# Swapping Side Chains on an Antibody Against a Nucleotidyl Transferase Domain Protein

The target is a polymerase nucleotidyl transferase domain-containing protein from Nocardioides: MTGKRARVLEPETFSGAGPRAEALLRHRDEVLDVVQSYGGRDVHVFGSVARGTDHDGSDIDLVFFEDRPVSLLASLWMHRQLNEILGASVDVFAAGELPPRTLDAIAPDAVLL

The starting binder is an antibody Fv: VH: EVQLQQSGTVLARPGTSVKMSCKASGYTSRYDEIHWVKQRPGQGLEWIGSIFPSINVINYKQKFKGKAKLTAVTSASTAYMEVNSLTNEDSAVYYCTRNDVLTQLSYWGQGTLVTVSA VL: DIQMTQTTSSLSASLGDRVTIGCRASQDIDIYLNWYQQKPDGAVRLLIYYADNLASGVPSRFSGSGSGTHFSLTISNLEQEDIGTYFCHQDDGTVATFGSGTKLEIK

In silico complex, binder last:
């Protein structure tokens, strides 16, 4: 199966200040290492954490880029590992998995981790 | 196996609102995107909009912005659509569908018939 | 919005025939074209996703092809259960759109 259309996101570096943003920044290198171990790169934050409106109940929303499709099993393990590292609900997506309209909708908020 | 059960037939007066539901039975996924589709009698399928609950992304076709409102309650595996300011043009069957963006599995509900008459 | 054109509104064929239904997009949508079947009772199911991938549970006599702006759905060895209306659907833009549909009847 050929991969879904991937898009280049905004290249700004993440610097949020809310409680989820602080957790994400504290564990930044661990998050990047986990994603890289499954073949991902260029992790971006989007949603409330990227906008600076996160609170103690907020999800952490991440999107990364891949050169090859990430398997279903790898996606589930990555999700589990990131939830454990960050102590929060994490939604993590490969850019190629998202419908183009969804990727376009998150792009204005997306910030490079 | 996922089955989508939509709420029952609605008989409504012009100017009122209707809120219809789409409940999934069985296992659902954080990768589900829910779409709503309108079909008037003898007509084709018209996309209304979509909601991606896990990341809170909502998209509407322009003509339905302000007309339809999409929401979801993930803990109940239920999506909702509210259509306001009903007119005869809103008389249609409304379908919901859940599409898993990772696996491409797609499930459709049976449709909700809405009839608007004076 | 991306317009999807199905020039054939209805089509009549015999059991066992090979049938091809076309669809054209108003702009390049790469492979992001899906095919849906609506049965006479109104039930809808996905047949083909991303131009040529067969959806789960769909018989192999269905196949899709195309990319860019021109796409087709082919049904080999037409069966009675294939009666219905076939819609192409694009999912490349912010707004998804359906073609007008092609109604298939068995004579």
């Amino acid at each position: 199966m050929t991969g879904k259309r991937a898009r280049v996101l905004e290249p700004e570096t993440f610097s949020g200040a809310g409680p989820r943003a602080e957790a994400l920044l504290r564990h930044r290198d661990e998050v990047l290492d986990v994603v890289q171990s499954y073949g991902g790169r260029d992790v971006h934050v989007f949603g409330s954490v990227a906008r600076g409106t996160d609170h103690d109940g907020s999800d952490i929303d991440l999107v990364f880029f891949e050169d090859r499709p990430v398997s279903l099993l790898a996606s589930l393990w990555m999700h589990r590992q990131l939830n454990e590292i960050l102590g929060a609900s994490v939604d993590v997506f490969a850019a190629g998995e998202l419908p183009p309209r969804t990727l376009d909708a998150i792009a204005p908020d997306a910030v490079l981790l | 196996e996922v089955q989508l059960q939509q709420s029952g037939t609605v008989l409504a007066r012009p100017g009122t609102s209707v809120k219809m539901s789409c409940k999934a039975s069985g296992y659902t996924s954080r990768y589900d995107e829910i779409h709503w589709v309108k079909q008037r009698p003898g007509q084709g399928l018209e996309w209304i909009g979509s909601i991606f609950p896990s990341i809170n992304v909502i998209n509407y076709k322009q003509k339905f912005k302000g007309k339809a409102k999409l929401t979801a309650v993930t803990s109940a595996s239920t999506a909702y659509m509210e259509v306001n300011s009903l007119t005869n043009e809103d008389s249609a069957v409304y379908y919901c569908t859940r599409n898993d963006v990772l696996t491409q599995l797609s499930y459709w509900g049976q449709g909700t018939l809405v009839t608007v008459s004076a | 919005d991306i317009q999807m054109t199905q020039t054939t509104s209805s089509l009549s064929a015999s059991l066992g025939d090979r049938v091809t239904i076309g669809c054209r997009a108003s702009q390049d949508i790469d492979i992001y074209l899906n095919w849906y079947q609506q049965k006479p009772d109104g039930a809808v199911r996905l047949l083909i996703y991303y131009a040529d991938n067969l959806a789960s549970g769909v018989p192999s006599r269905f196949s899709g092809s195309g990319s860019g702006t021109h796409f087709s759905l082919t049904i080999s060895n037409l069966e009675q259960e294939d009666i219905g209306t076939y819609f192409c659907h694009q999912d490349d833009g912010t707004v998804a759109t359906f073609g007008s549909g092609t109604k298939l009847e068995i004579k």

The site includes a nonpolar patch (F46, F93, L98), several acids (D59, D61, D91, E97) and a helical stretch bearing P100, R101, T102, A105 and I106. Binder residues are labelled VH or VL and numbered sequentially along each chain; unlabelled residues are the target's.

Nothing here is measured: all structures and outcomes are computed predictions. Each variant is compared with its parent, the best design so far.

## VH Y to F at position 31

Q: VH Y31 rests against F93. Does phenylalanine here tighten or loosen the modelled complex?

A: It loosens it, so the parent stays. No reliable pose emerges, but the loss suggests that the hydroxyl matters.

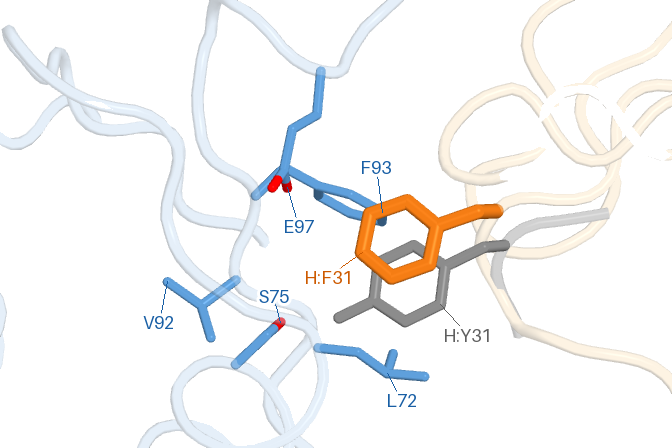
VH Y (gray) to F (orange) at position 31, with target S75, F93 and E97 in blue. Dashes in these pictures mark polar contacts in a single prediction; only those that persist from model to model count as bonds in the text.

## VH R to S at position 30

Q: VH R30 hydrogen-bonds to H79 and forms a salt bridge with target D91. How does serine affect recognition?

A: Predicted recognition suffers badly, and the pose is uncertain. Serine probably lacks the necessary reach and charge.

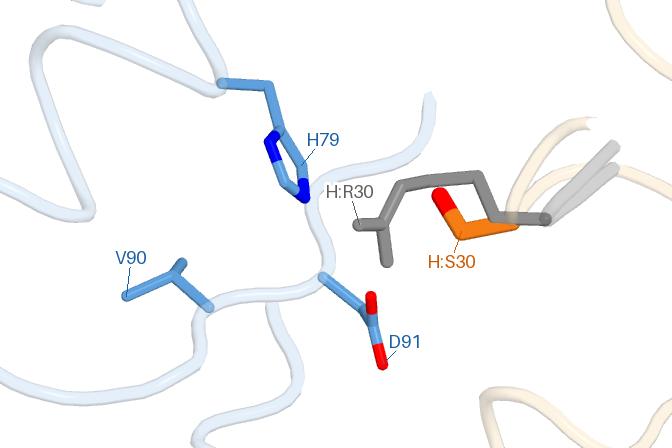
VH R to S at position 30, with target H79 and D91.

## VH E to Q at position 33

Q: VH E33 forms a salt bridge with R101. Does glutamine weaken the interaction?

A: Yes, greatly, in a prediction that yields no dependable pose. Glutamine is similar in size, which points to the lost charge.

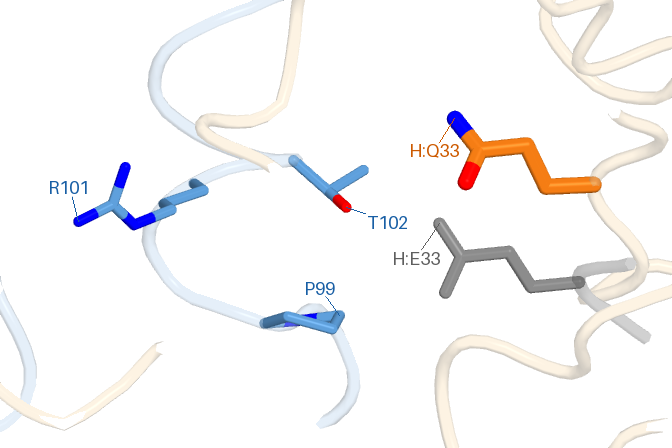
VH E to Q at position 33, with target P99 and R101.

## VH V to T at position 57

Q: VH V57 sits against A105. Does threonine hold the target more firmly?

A: No, the expected hold is far weaker, with no trustworthy pose. A hydroxyl may be unwelcome on this nonpolar surface.

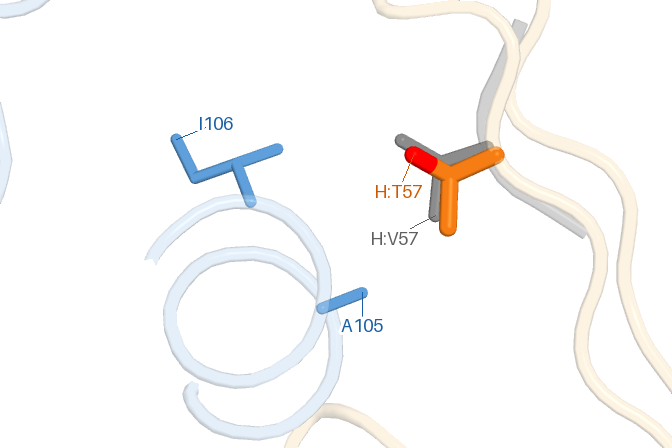
VH V to T at position 57, overlaid on the parent's pose, with target A105 and I106.

## VH F to R at position 52

Q: VH F52 lies against F93, L98 and T102. Can I use arginine without losing binding?

A: No, predicted binding drops sharply, and the binder cannot be placed reliably. A charge probably suits this largely nonpolar patch poorly.

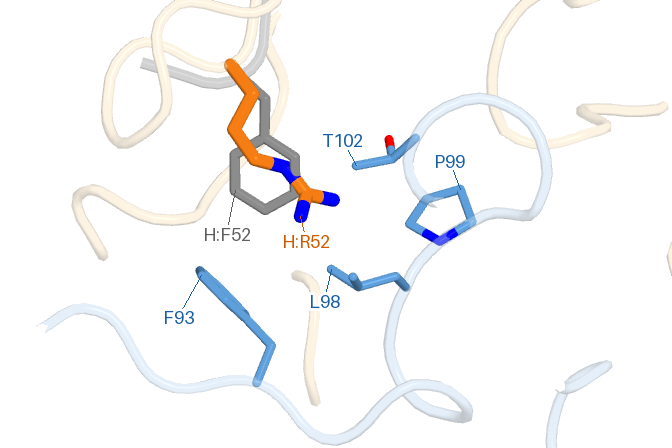
VH F to R at position 52, overlaid on the parent's pose, with target F93, L98 and T102.

## VL Y to W at position 50

Q: VL Y50 has no consistent target contact. Does tryptophan undermine what the parent does well?

A: No, it keeps pace in the model, though it is not adopted. The larger ring only grazes G96, apparently adding little.

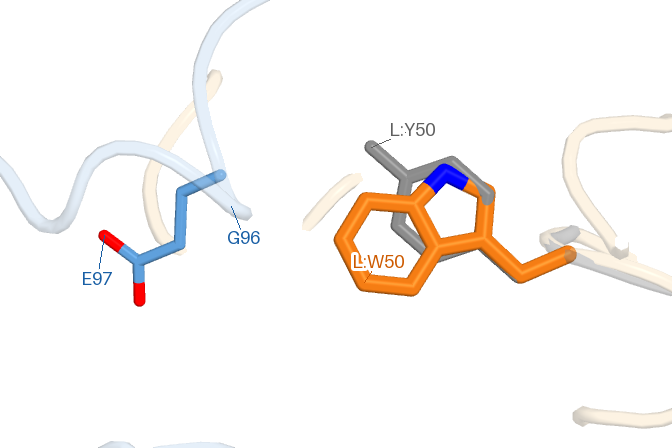
VL Y to W at position 50, with the parent overlaid on the new pose beside target G96 and E97.

## VH S to E at position 50

Q: VH S50 hydrogen-bonds to R101. Does glutamate tighten or loosen the complex?

A: Neither; modelled binding is about the same, and the parent stays. VH E50 gains a salt bridge to R101 while VH E33 loses its own, plausibly an even trade.

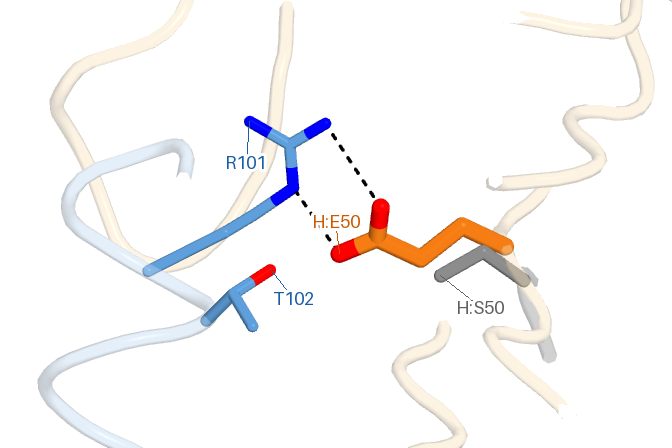
VH S to E at position 50, with target R101 and T102.

## VL D to S at position 30

Q: VL D30 makes no lasting contact with the target. What does serine do to recognition?

A: Predicted recognition is essentially unchanged, so the swap is set aside. Serine finds no steady partner either, which may explain why.

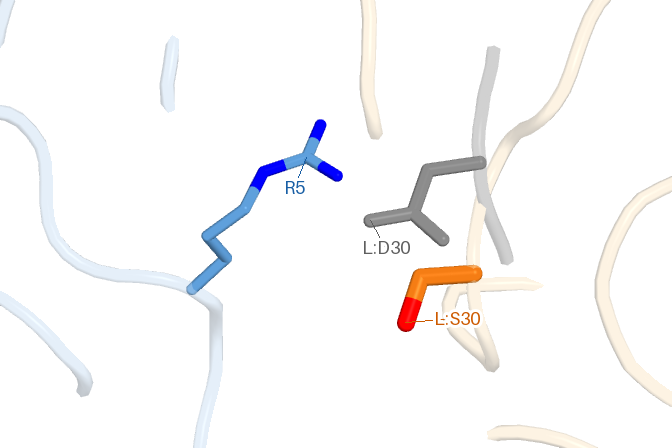
VL D to S at position 30, with target R5.

## VL G to S at position 93

Q: VL G93 just brushes R101. Does serine weaken the interaction?

A: No, the computed interaction tightens, and this variant becomes the parent. Serine still only brushes R101, but the pose shifts. VH R30 hydrogen-bonds to the V92 backbone, VH Y31 hydrogen-bonds to E97, and VL Y32 meets P100.

In exchange, VH R30 loses its salt bridge, VH S50 its bond to R101, and VH F52 its contact with F93. The benefit seems indirect, perhaps because serine restricts the loop's shape.

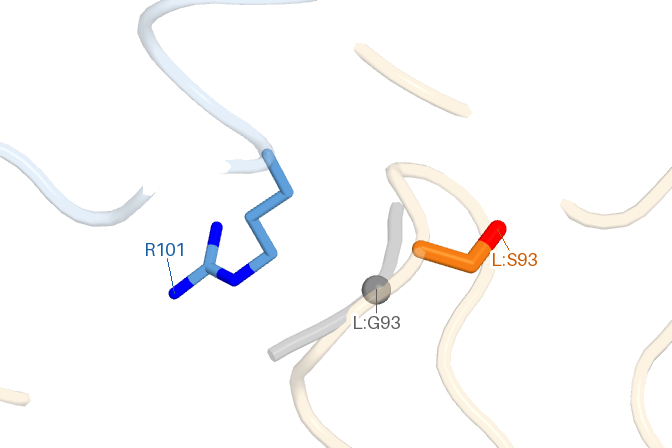
VL G to S at position 93, with target R101.

## VL D to F at position 91

Q: VL D91 holds R101 through packing, a salt bridge and a backbone hydrogen bond. Does phenylalanine grip more firmly?

A: No, the predicted grip is far weaker, and no pose is convincing. The ring removes the charge pairing and may also crowd R101.

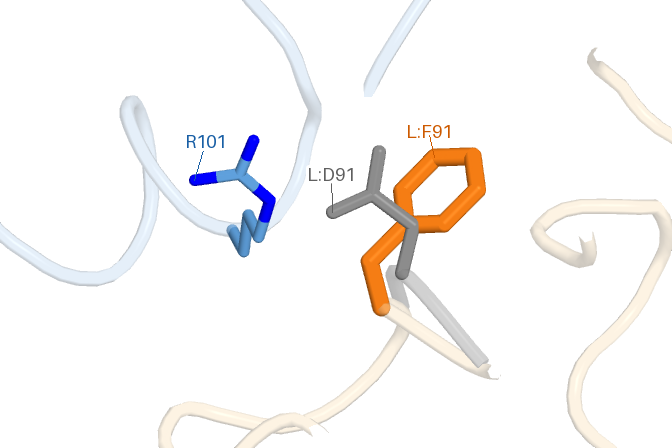
VL D to F at position 91, overlaid on the parent's pose, with target R101.

## VH V to Y at position 57

Q: VH V57 still contacts A105. Can I order tyrosine here without sacrificing binding?

A: No, expected binding falls steeply, although tyrosine reaches F46, A105 and I106 and hydrogen-bonds to D109. Those contacts do not explain the fall. The bulk may disturb the fit elsewhere, since VH Y31 loses its bond to E97.

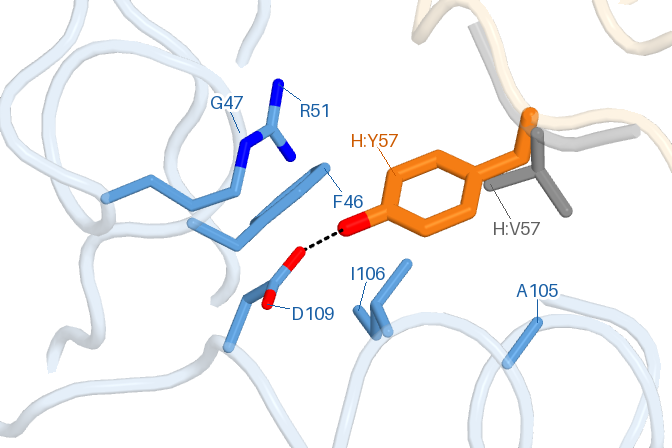
VH V to Y at position 57, with target F46, A105, I106 and D109.

## VL Y to M at position 32

Q: VL Y32 leans on P100. Does methionine undermine the parent?

A: Yes, predicted binding declines. Methionine still touches P100, and VH R30 regains its salt bridge, but VH R30, VH Y31 and VL D91 each lose a hydrogen bond. A flat ring against proline may steady the pose better.

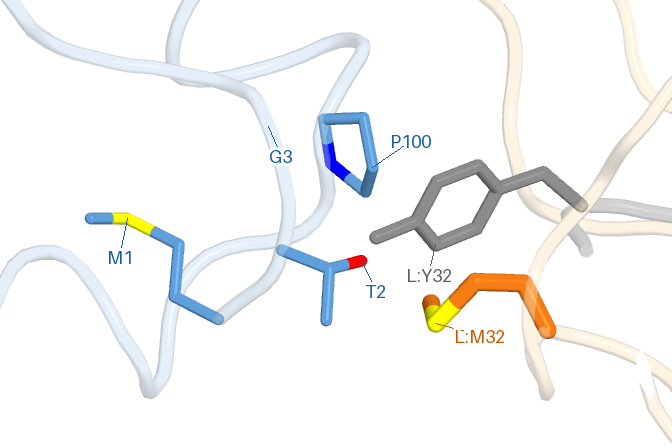
VL Y to M at position 32, with target G3 and P100.

## VL D to S at position 91

Q: VL D91 pairs its charge with R101. Does serine tighten or loosen the modelled complex?

A: It loosens it, though less than phenylalanine does. Only the backbone hydrogen bond survives, suggesting that the acidic side chain itself contributes.

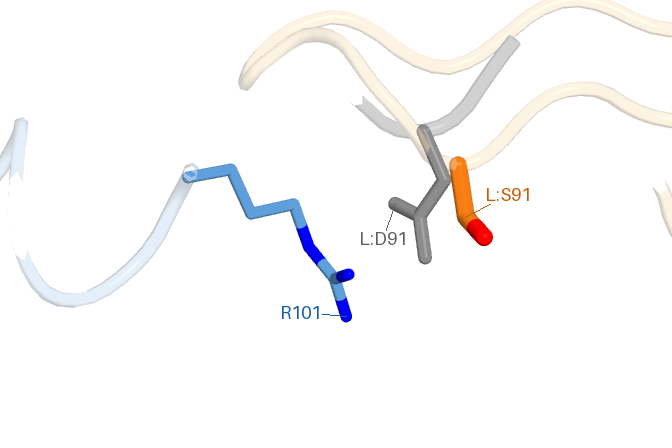
VL D to S at position 91, with target R101.

## VH E to I at position 33

Q: VH E33 is the other acid paired with R101. How does recognition fare with isoleucine?

A: It suffers severely in the model, leaving the pose unresolved. As with glutamine, the missing charge is the likely cause.

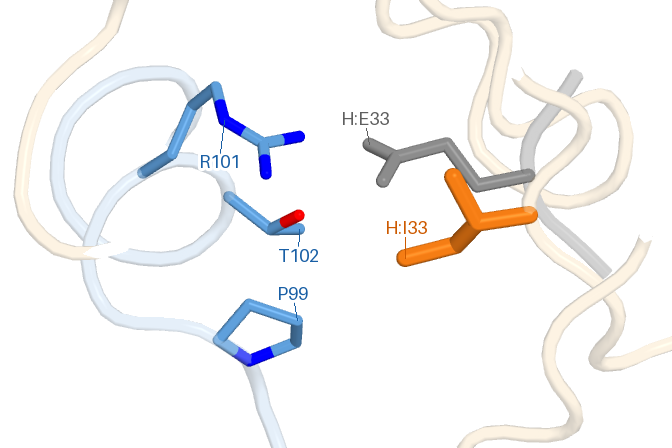
VH E to I at position 33, with target P99 and R101.

## VH I to T at position 55

Q: VH I55 nestles against F46 and F93. Does threonine weaken the interaction?

A: Yes, the computed interaction weakens. Threonine touches both rings, but the pose shifts, and the losses include the bond from VH R30 to V92. These aromatics probably prefer a larger, nonpolar partner.

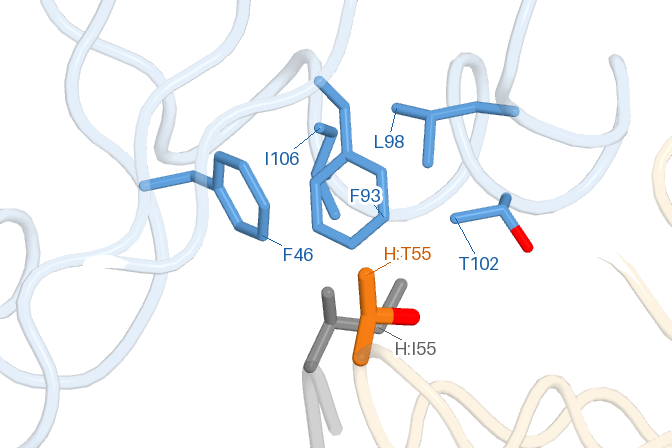
VH I to T at position 55, with target F46 and F93.

## VL T to I at position 94

Q: VL T94 lies against R101. Does isoleucine leave the target more firmly bound?

A: Yes, according to the prediction, and this becomes the parent. Isoleucine keeps the R101 contact and adds D104 and A105, probably helping by covering more of the helix.

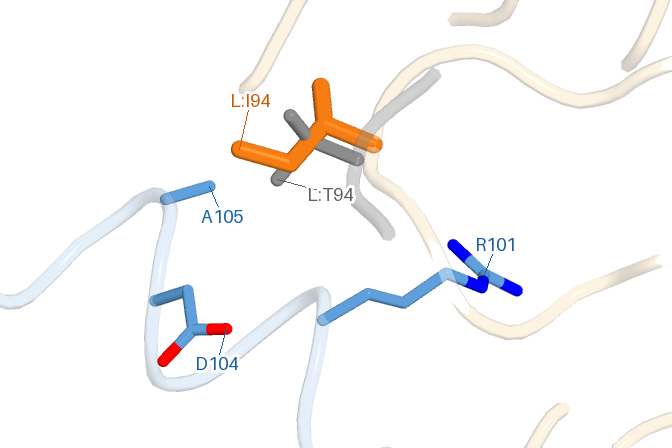
VL T to I at position 94, with target R101, D104 and A105.

## VH S to E at position 54

Q: VH S54 skims target D59, D61, D91 and F93. Can I use glutamate without risking binding?

A: No, predicted binding drops heavily. Glutamate presses against target D91, where like charges probably repel, and the hydrogen bonds to V92 and E97 disappear.

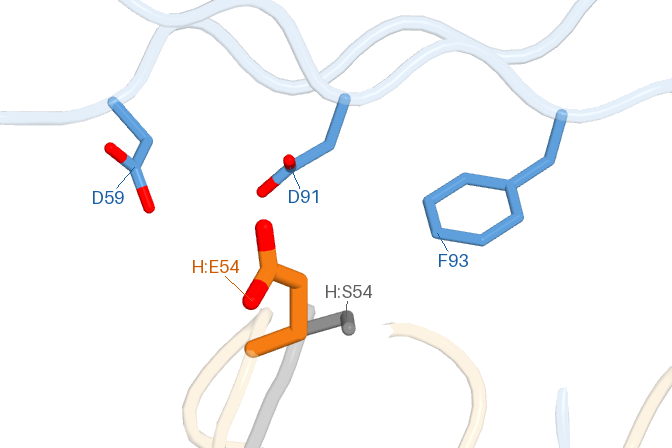
VH S to E at position 54, with target D59, D91 and F93.

## VH V to L at position 57

Q: VH V57 now only grazes A105 and I106. Does leucine undermine the parent's strengths?

A: No, it builds on them in the model and is kept. Leucine settles against A105, plausibly closing a gap without threonine's polarity or tyrosine's bulk.

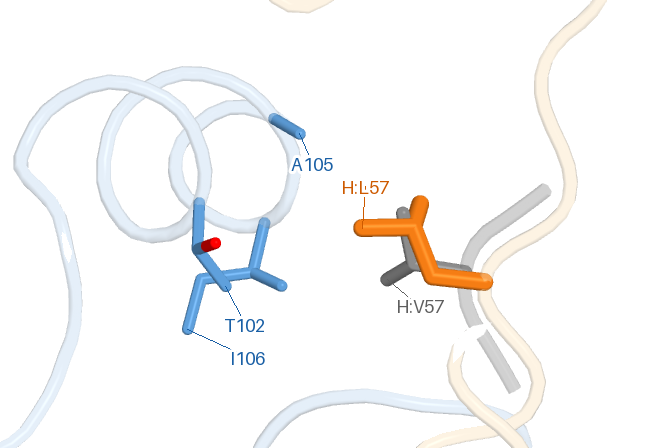
VH V to L at position 57, with target A105 and I106.

## What this target wants

The best design combines VL G to S at position 93, VL T to I at position 94 and VH V to L at position 57: VH: EVQLQQSGTVLARPGTSVKMSCKASGYTSRYDEIHWVKQRPGQGLEWIGSIFPSINLINYKQKFKGKAKLTAVTSASTAYMEVNSLTNEDSAVYYCTRNDVLTQLSYWGQGTLVTVSA VL: DIQMTQTTSSLSASLGDRVTIGCRASQDIDIYLNWYQQKPDGAVRLLIYYADNLASGVPSRFSGSGSGTHFSLTISNLEQEDIGTYFCHQDDSIVATFGSGTKLEIK

It is predicted to bind far better than the starting design, with a confidently modelled interface.

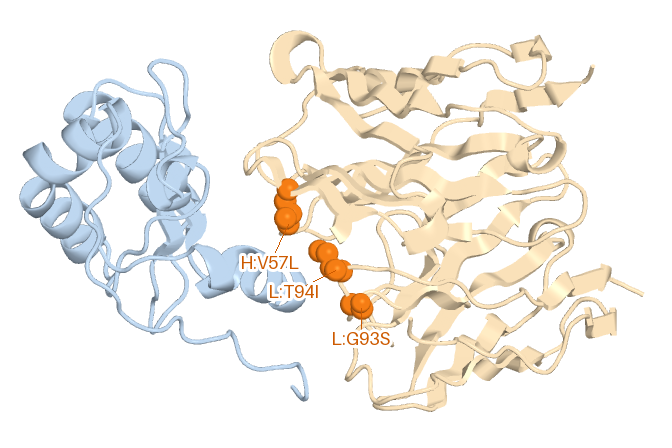
The final complex, with the target pale blue, the binder pale orange and the changed side chains as orange spheres.

The predictions favor acids at VH 33 and VL 91 to pair with R101, while a third at VH 50 brings no clear gain. They favor arginine at VH 30, which ends up hydrogen-bonded to S75 and the V92 backbone, and tyrosines at VH 31 and VL 32 to meet E97 and P100. VL D92 also forms a salt bridge with K4 in the final model, though no swap tests it.

Nonpolar side chains are preferred for the main packing: phenylalanine at VH 52 against L98 and T102, isoleucine at VH 55 against F46 and F93, and leucine at VH 57 against A105. Serine at VL 93 and isoleucine at VL 94 also help, although neither is a main contact in the final model.

The predictions argue against neutralizing either acid beside R101, making the nonpolar contacts polar, or placing an acid at VH 54 near target D91. They also disfavor tyrosine at VH 57, where more contacts come with much weaker expected binding.